Side-chain changes in a nanobody directed at a head-tail joining protein

The starting design was a 120-residue nanobody, modelled with all three of its binding loops (CDRs) against the strands and adjoining loops of a head-tail joining protein. All structures and outcomes described here were predicted by computation, and none was measured.

Target sequence: MLSGYVPVTRRRRGPASKDQYGNPVPGQWENVALPPAVFAPATSTEPISAGAMPVTVPAALYWRNTTIDVTAEDHLIVDGIEYRVEGRPSPYPKGMVVQIRANEDKVSE

Starting design: QVQLQESGGGLVQAGGSLRLSCAASGSLFIILKEGWYRQAPGKQRELLASINIAVDTDYADSVKDRFTISRDNAKNTVYLQINSLKPEDTAVYYCNSEVFNSRGDKVNYWGQGTQVTVSS

Computed backbone of the complex, before any changes:
Amino acid sequence: MLSGYVPVTRRRRGPASKDQYGNPVPGQWENVALPPAVFAPATSTEPISAGAMPVTVPAALYWRNTTIDVTAEDHLIVDGIEYRVEGRPSPYPKGMVVQIRANEDKVSE
Amino acid sequence: QVQLQESGGGLVQAGGSLRLSCAASGSLFIILKEGWYRQAPGKQRELLASINIAVDTDYADSVKDRFTISRDNAKNTVYLQINSLKPEDTAVYYCNSEVFNSRGDKVNYWGQGTQVTVSS
Repeated sequence: MLSGYVPVTRRRRGPASKDQYGNPVPGQWENVALPPAVFAPATSTEPISAGAMPVTVPAALYWRNTTIDVTAEDHLIVDGIEYRVEGRPSPYPKGMVVQIRANEDKVSE
Repeated sequence: QVQLQESGGGLVQAGGSLRLSCAASGSLFIILKEGWYRQAPGKQRELLASINIAVDTDYADSVKDRFTISRDNAKNTVYLQINSLKPEDTAVYYCNSEVFNSRGDKVNYWGQGTQVTVSS
């Protein structure tokens, strides 16, 4: 398969509805496969010692030669991990880059 | 904060070759694109080659048959192999990295440059 490319799933809320009293009800989450992307987690050249981890992990996804329907409200799933989109997805020369950060789930140790 | 350090410049005779290196250091950064530039005295800085996150490369027409950009992801180092050097290649060579920094901002960092001097 493509080297360095990973499957990506978009998790988006479907259309809202109303209850019997006319109050808004949020739509259901819907998962849609997106084209594979290059996944680039943040790196460091200096080790971070003592108490490092469970910090939210920033990363980027890059799609070549296309634009992808992703908004700041979407979640993206890569390798079973759910990420939030940070900022506005933006066009990049010859493609599109999306900055993401893992949903924070701090585990005390 | 990301820092870039170029190395590998020097004095070389025409027809020779050099391999320039640019090592990136810092914490929690994501490299999106890297480029090599040069600037001769009294001239504008010009882009020579770039390599992006997907390893797509682009070259200026003036150098595309002689220069090769590559990257070692394990070392966070980008290289420029410069072959068949001519006196007109004499310049300070700079690397640039476009990154997402630890705050999530897209920022360009520059190294301080390495001198390449080609004697005839």

Residues are numbered sequentially along each chain, without an antibody scheme. CDR1 made backbone hydrogen bonds with the target loop from Thr43 to Thr45, CDR2 lay against target Tyr62 and Arg64, and CDR3 reached target Ala60, Tyr92 and Gln99. Each design was built from, and compared with, the best so far, called the reference. All changes were in the binder.

The first design carried Ser27Leu+Ala54Leu. Ser27 had grazed target Thr43 and Ser44, while Ala54 had rested against target Tyr62 and Arg64. The design showed a loss of predicted affinity. It could not be placed reliably on the target, so the cause remained unclear.

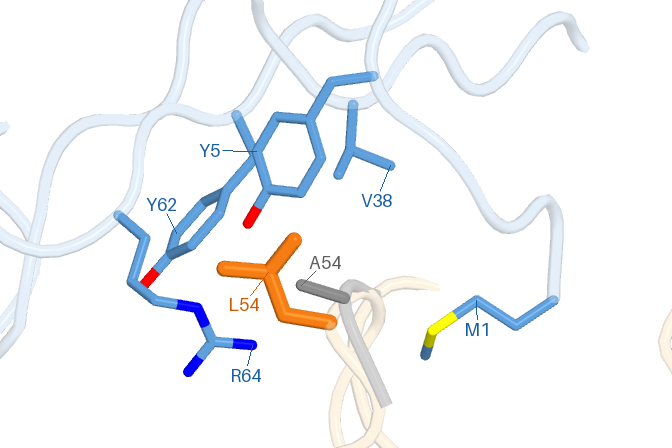
Ala54Leu near target Tyr62 and Arg64, with the old side chain in gray, the new one in orange and target residues in blue. Each close-up shows one of several predicted models, with close polar atoms joined by dashes; some don't hold up in repeat predictions, and the text doesn't count them.

Gly26Ser+Ile53Leu altered a glycine whose backbone hydrogen-bonded to target Thr45 and an isoleucine that lay against target Ala40 and Tyr62. The predicted result was much worse. No dependable pose emerged; either the flexibility of glycine or the shape of isoleucine may have been needed.

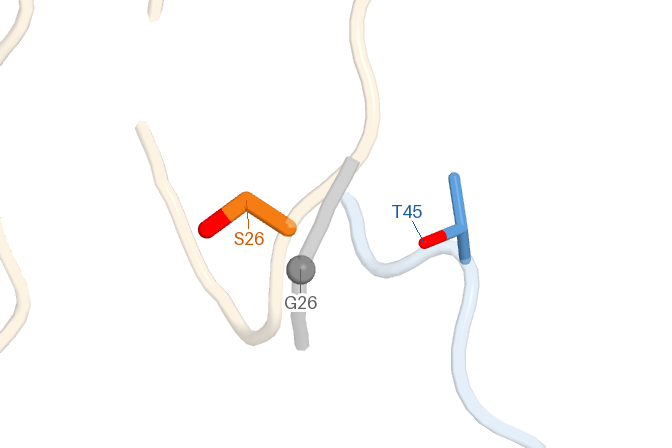
Gly26Ser beside target Thr45.

In Ile30Met+Asp56Gln, the isoleucine had touched target Ala42, Pro58, Ala59 and Ala60, and the aspartate had formed a salt bridge with target Arg64. The complex was predicted to form far less readily, and its geometry was uncertain. The longer methionine may have fitted poorly, although the charge was removed at the same time.

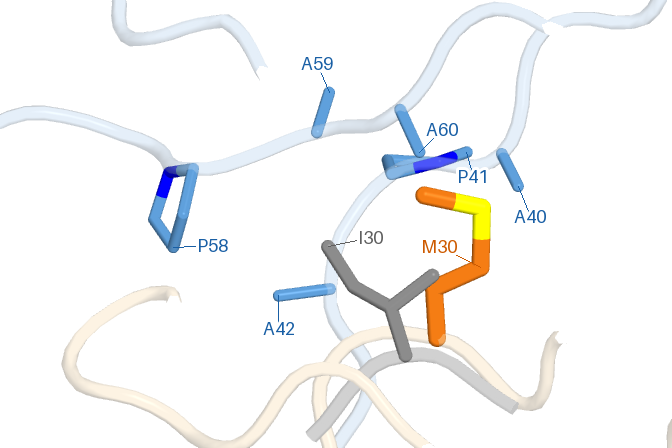
Ile30Met, overlaid on the reference pose, among target Ala40, Ala42, Pro58 and Ala60.

Gly26Ile+Asp56Gly replaced the partners of target Thr45 and Arg64, respectively. This design was expected to bind far worse than the reference. No convincing arrangement was found, perhaps because removing one glycine and adding another altered the preferred loop shapes.

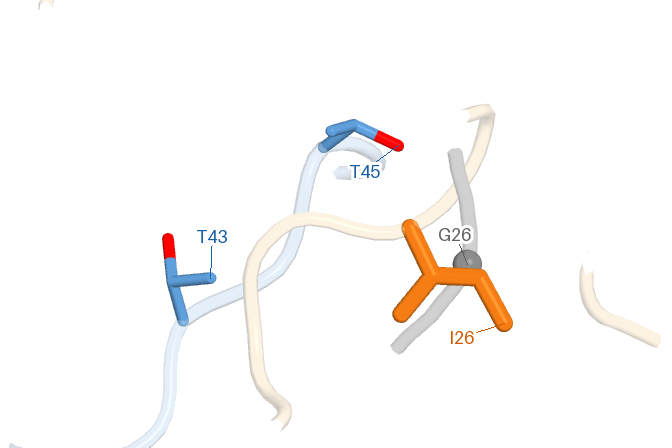
Gly26Ile, overlaid on the reference pose, near target Thr43 and Thr45.

Gly26Val+Ser27Ala changed the glycine bonded to target Thr45 and the serine that brushed target Thr43 and Ser44. Modelled binding was severely impaired, with no reliable pose. Since the serine had made so little contact, the glycine was the likelier cause, though it was not tested alone.

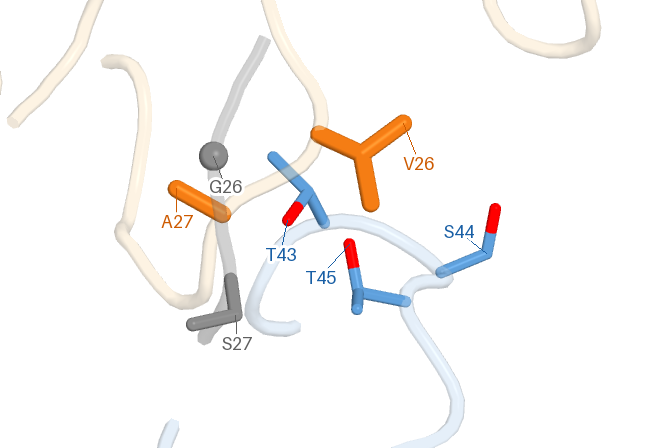
Gly26Val+Ser27Ala along target Thr43, Ser44 and Thr45.

Asn52Phe+Asp56Phe replaced an asparagine hydrogen-bonded to target Tyr62 and the aspartate paired with target Arg64. The design gained predicted affinity and became the reference. Phe52 lay against target Tyr62, Tyr92 and Pro93, and Phe56 against target Tyr5, Val38, Tyr62 and Arg64. Binder Ile53 and Val55 also reached target Val38, and binder Ile30 reached target Ala40. Tyrosine rings and the flat end of arginine offer broad surfaces to aromatic side chains, and covering them probably outweighed the lost polar bonds.

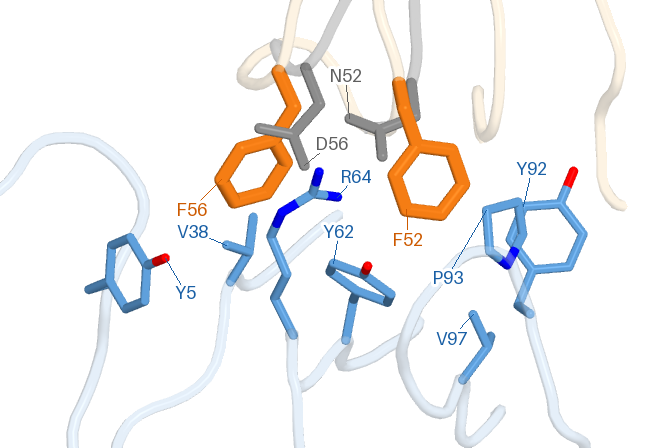
Asn52Phe+Asp56Phe among target Val38, Tyr62, Arg64 and Tyr92.

Gly26Leu+Phe56Trp changed the glycine at target Thr45 and the new ring beside target Tyr5, Val38, Tyr62 and Arg64. The computed outcome was far worse. The binder had no trustworthy placement, as in every earlier replacement of Gly26, so little could be inferred about the tryptophan.

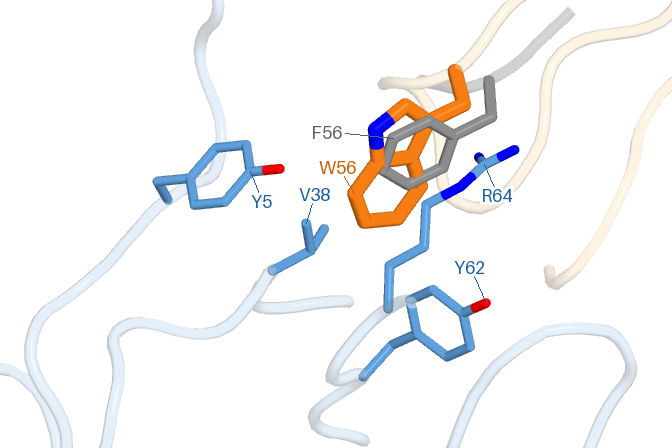
Phe56Trp near target Tyr5, Val38, Tyr62 and Arg64.

In Ile30Val+Leu32Ile, the isoleucine had contacted target Ala40, Ala42, Pro58 and Ala59, and the leucine target Tyr92. The complex was predicted to form more readily, and this design became the reference, retaining Phe52 and Phe56. Val30 and Ile32 kept the same partners, while binder Lys106 lost contact with target Tyr92. The contacts did not explain the gain, although compact, beta-branched side chains may have fitted with less strain.

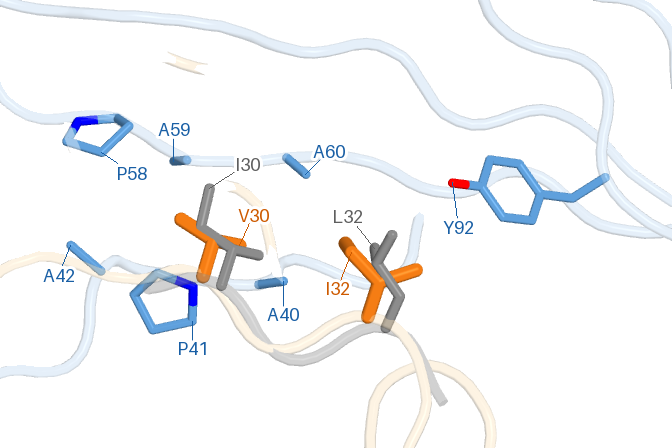
Ile30Val+Leu32Ile with target Ala40, Ala42, Pro58 and Tyr92.

Phe52Asn+Phe56Asp restored the original residues where the rings had together covered target Val38, Tyr62, Arg64 and Tyr92. The design was predicted to bind much worse than the reference. Asp56 regained its salt bridge with target Arg64, but Asn52 only skimmed target Tyr62. This supported the inference that the patch favored aromatic packing over polar pairing.

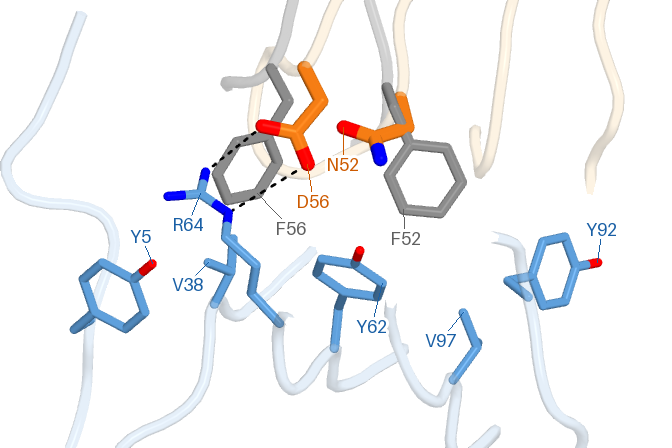
Phe52Asn+Phe56Asp near target Val38, Tyr62, Arg64 and Tyr92.

In Phe29Ser+Phe100Asn, Phe29 had met target Thr43 through packing and backbone hydrogen bonding, and Phe100 had rested on target Ala60, Val97 and Gln99. Predicted binding was greatly impaired, and the pose was unresolved. Small polar residues presumably could not replace the nonpolar surface of the rings.

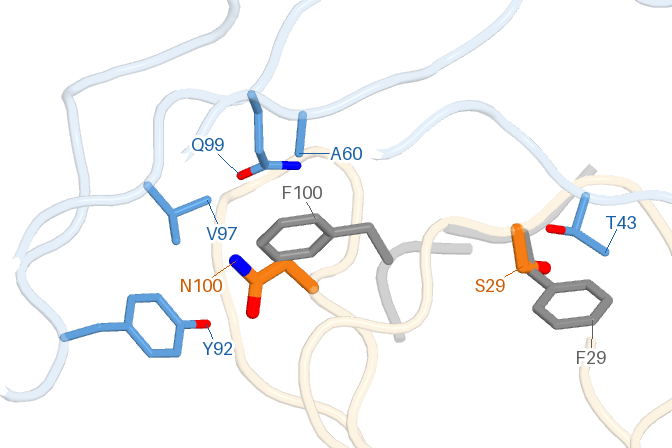
Phe29Ser+Phe100Asn, overlaid on the reference pose, with target Thr43, Ala60, Val97 and Gln99.

Phe29Ser+Arg103Leu combined the same change beside target Thr43 with replacement of an arginine that scarcely met target Arg101. Predicted affinity fell. Ser29 kept the backbone bond but lost the packing, and Leu103 remained peripheral. Binder Leu28 lost its backbone bond to target Thr43 and its contact with target Ile48, suggesting that Phe29 had helped to position CDR1. The larger loss in the preceding design also pointed to a role for Phe100.

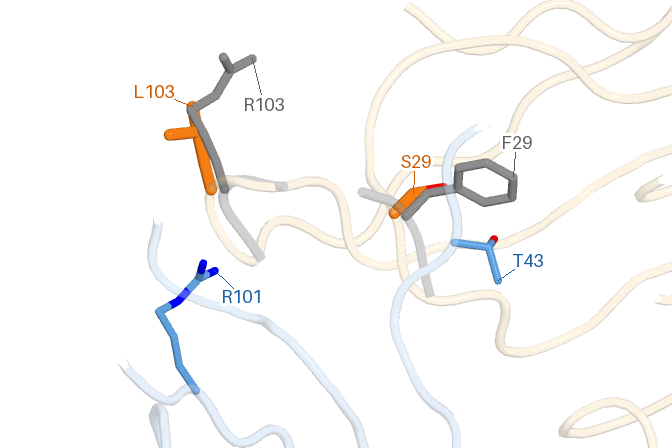
Phe29Ser+Arg103Leu with target Thr43 and Arg101.

In Leu28Gly+Phe56Asp, the leucine had touched target Ile48 and bonded to the backbone of target Thr43, while the ring had covered target Val38, Tyr62 and Arg64. The prediction was worse. Gly28 still bonded to target Thr43, but binder Gly26 lost its bonds to target Thr45 and Glu46. Asp56 made polar bonds with target Tyr62 and Arg64, which apparently did not offset the reduced packing and the altered CDR1.

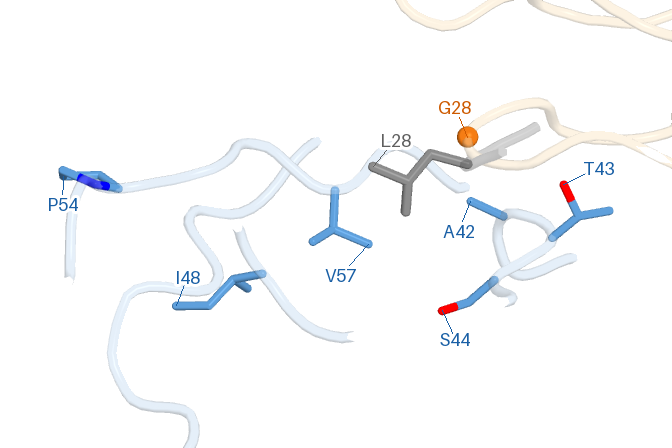
Leu28Gly near target Thr43 and Ile48.

Leu28Phe+Phe56Trp enlarged the side chain at target Ile48 and the one at target Val38, Tyr62 and Arg64. The complex was expected to form less readily. Both residues kept their partners and Phe28 added target Pro54, but binder Ile53 lost contact with target Ala40. The extra bulk may have disturbed the neighboring fit.

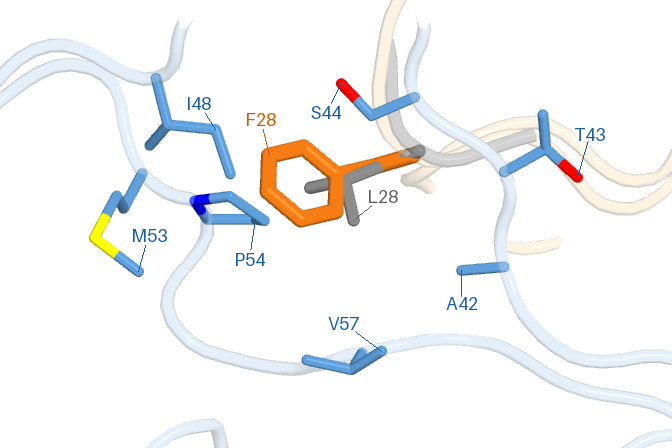
Leu28Phe near target Thr43, Ile48 and Pro54.

In Phe52Ala+Ile53Asp, the ring had lain against target Tyr62 and Tyr92, and the isoleucine against target Val38, Ala40 and Tyr62. The design was computed to bind far worse and had no credible pose. Removing a ring and placing a charge against a largely nonpolar surface could both have been costly.

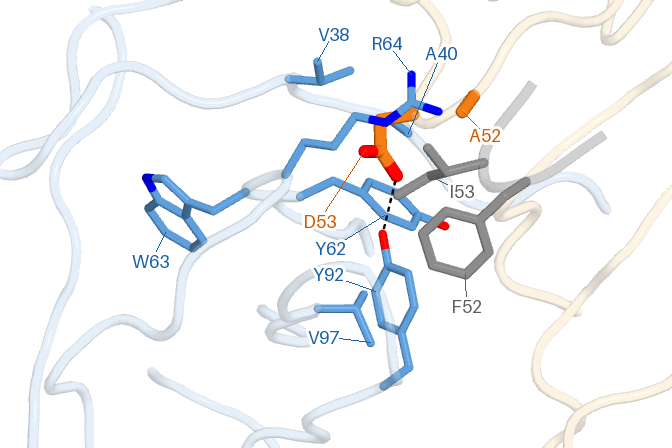
Phe52Ala+Ile53Asp among target Val38, Ala40, Tyr62 and Tyr92.

Asn101Asp+Gly104Ile changed an asparagine in slight contact with target Pro58 and a glycine whose backbone hydrogen-bonded to target Gln99. Modelled binding was strongly impaired. Asp101 gained a backbone-mediated hydrogen bond with target Arg101, but Ile104 made no persistent target contact. A branched residue may have been incompatible with the loop shape that glycine allowed, though the new charge could also have contributed.

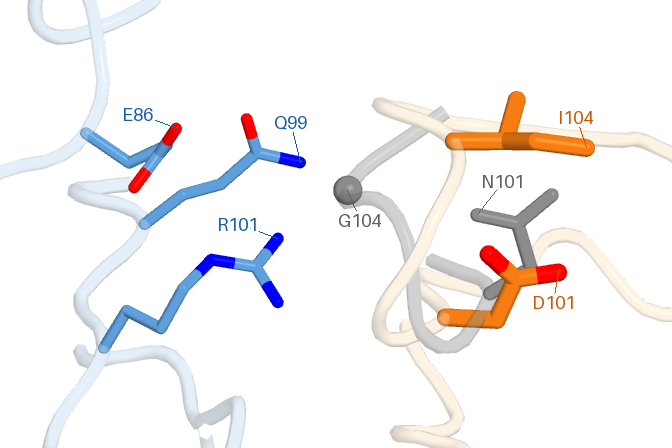
Asn101Asp+Gly104Ile with target Glu86, Gln99 and Arg101.

Phe56Asp+Phe100Trp replaced the ring at target Val38, Tyr62 and Arg64 and the ring at target Ala60, Val97 and Gln99. The design lost predicted affinity. Asp56 bonded to target Tyr62 and Arg64, while Trp100 retained only target Gln99. Binder Ile53 lost target Val38 and Ala40, and binder Glu98 lost its hydrogen bond to target Tyr92. Poorer nonpolar packing was a likely cause, but it could not be assigned to either change alone.

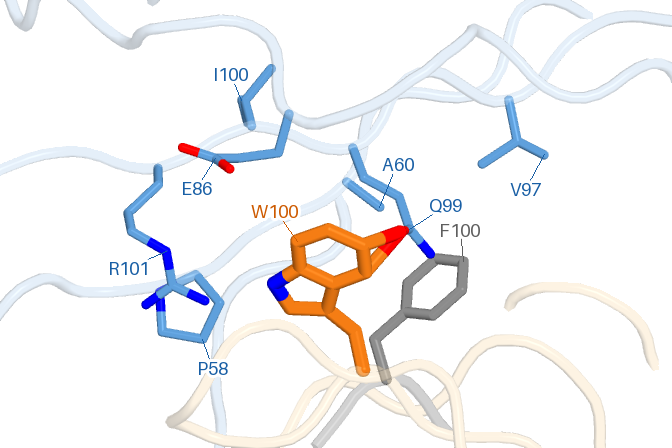
Phe100Trp near target Ala60, Val97 and Gln99.

The best design overall carried Ile30Val+Leu32Ile+Asn52Phe+Asp56Phe. It was predicted to bind far better than the starting design, with moderate confidence in the modelled interface.

Final design: QVQLQESGGGLVQAGGSLRLSCAASGSLFVIIKEGWYRQAPGKQRELLASIFIAVFTDYADSVKDRFTISRDNAKNTVYLQINSLKPEDTAVYYCNSEVFNSRGDKVNYWGQGTQVTVSS

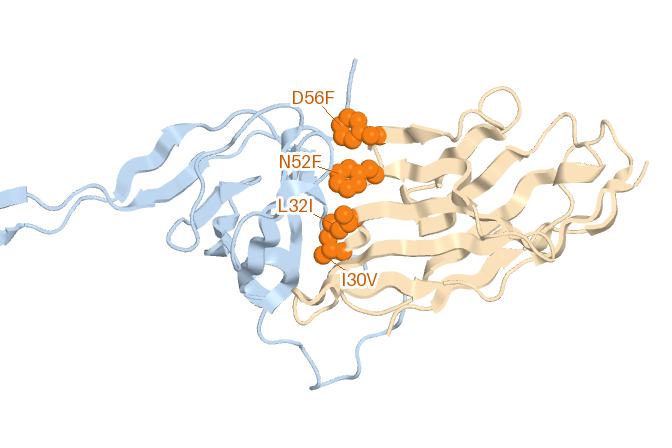
The final complex, with the target in pale blue, the binder in pale orange and the side chains that differ from the start as orange spheres.

Taken together, the predictions favored a binder that covered target Val38, Tyr62, Arg64 and Tyr92 with phenylalanines at positions 52 and 56, supported by a nonpolar Ile53. In CDR1 they favored Gly26, Leu28 and Phe29 for backbone pairing along target Thr43 to Glu46, a compact Val30 against the target's alanines and Pro58, and Ile32 against target Tyr92. In CDR3 they favored keeping Phe100 on target Ala60 and Val97, and Gly104 beside target Gln99. They disfavored designs that replaced these glycines, put small or polar residues at the packing positions, or added bulk at positions 28, 30, 54 and 100 or beyond phenylalanine at 56. Because changes always came in pairs, these preferences at single positions remained inferences.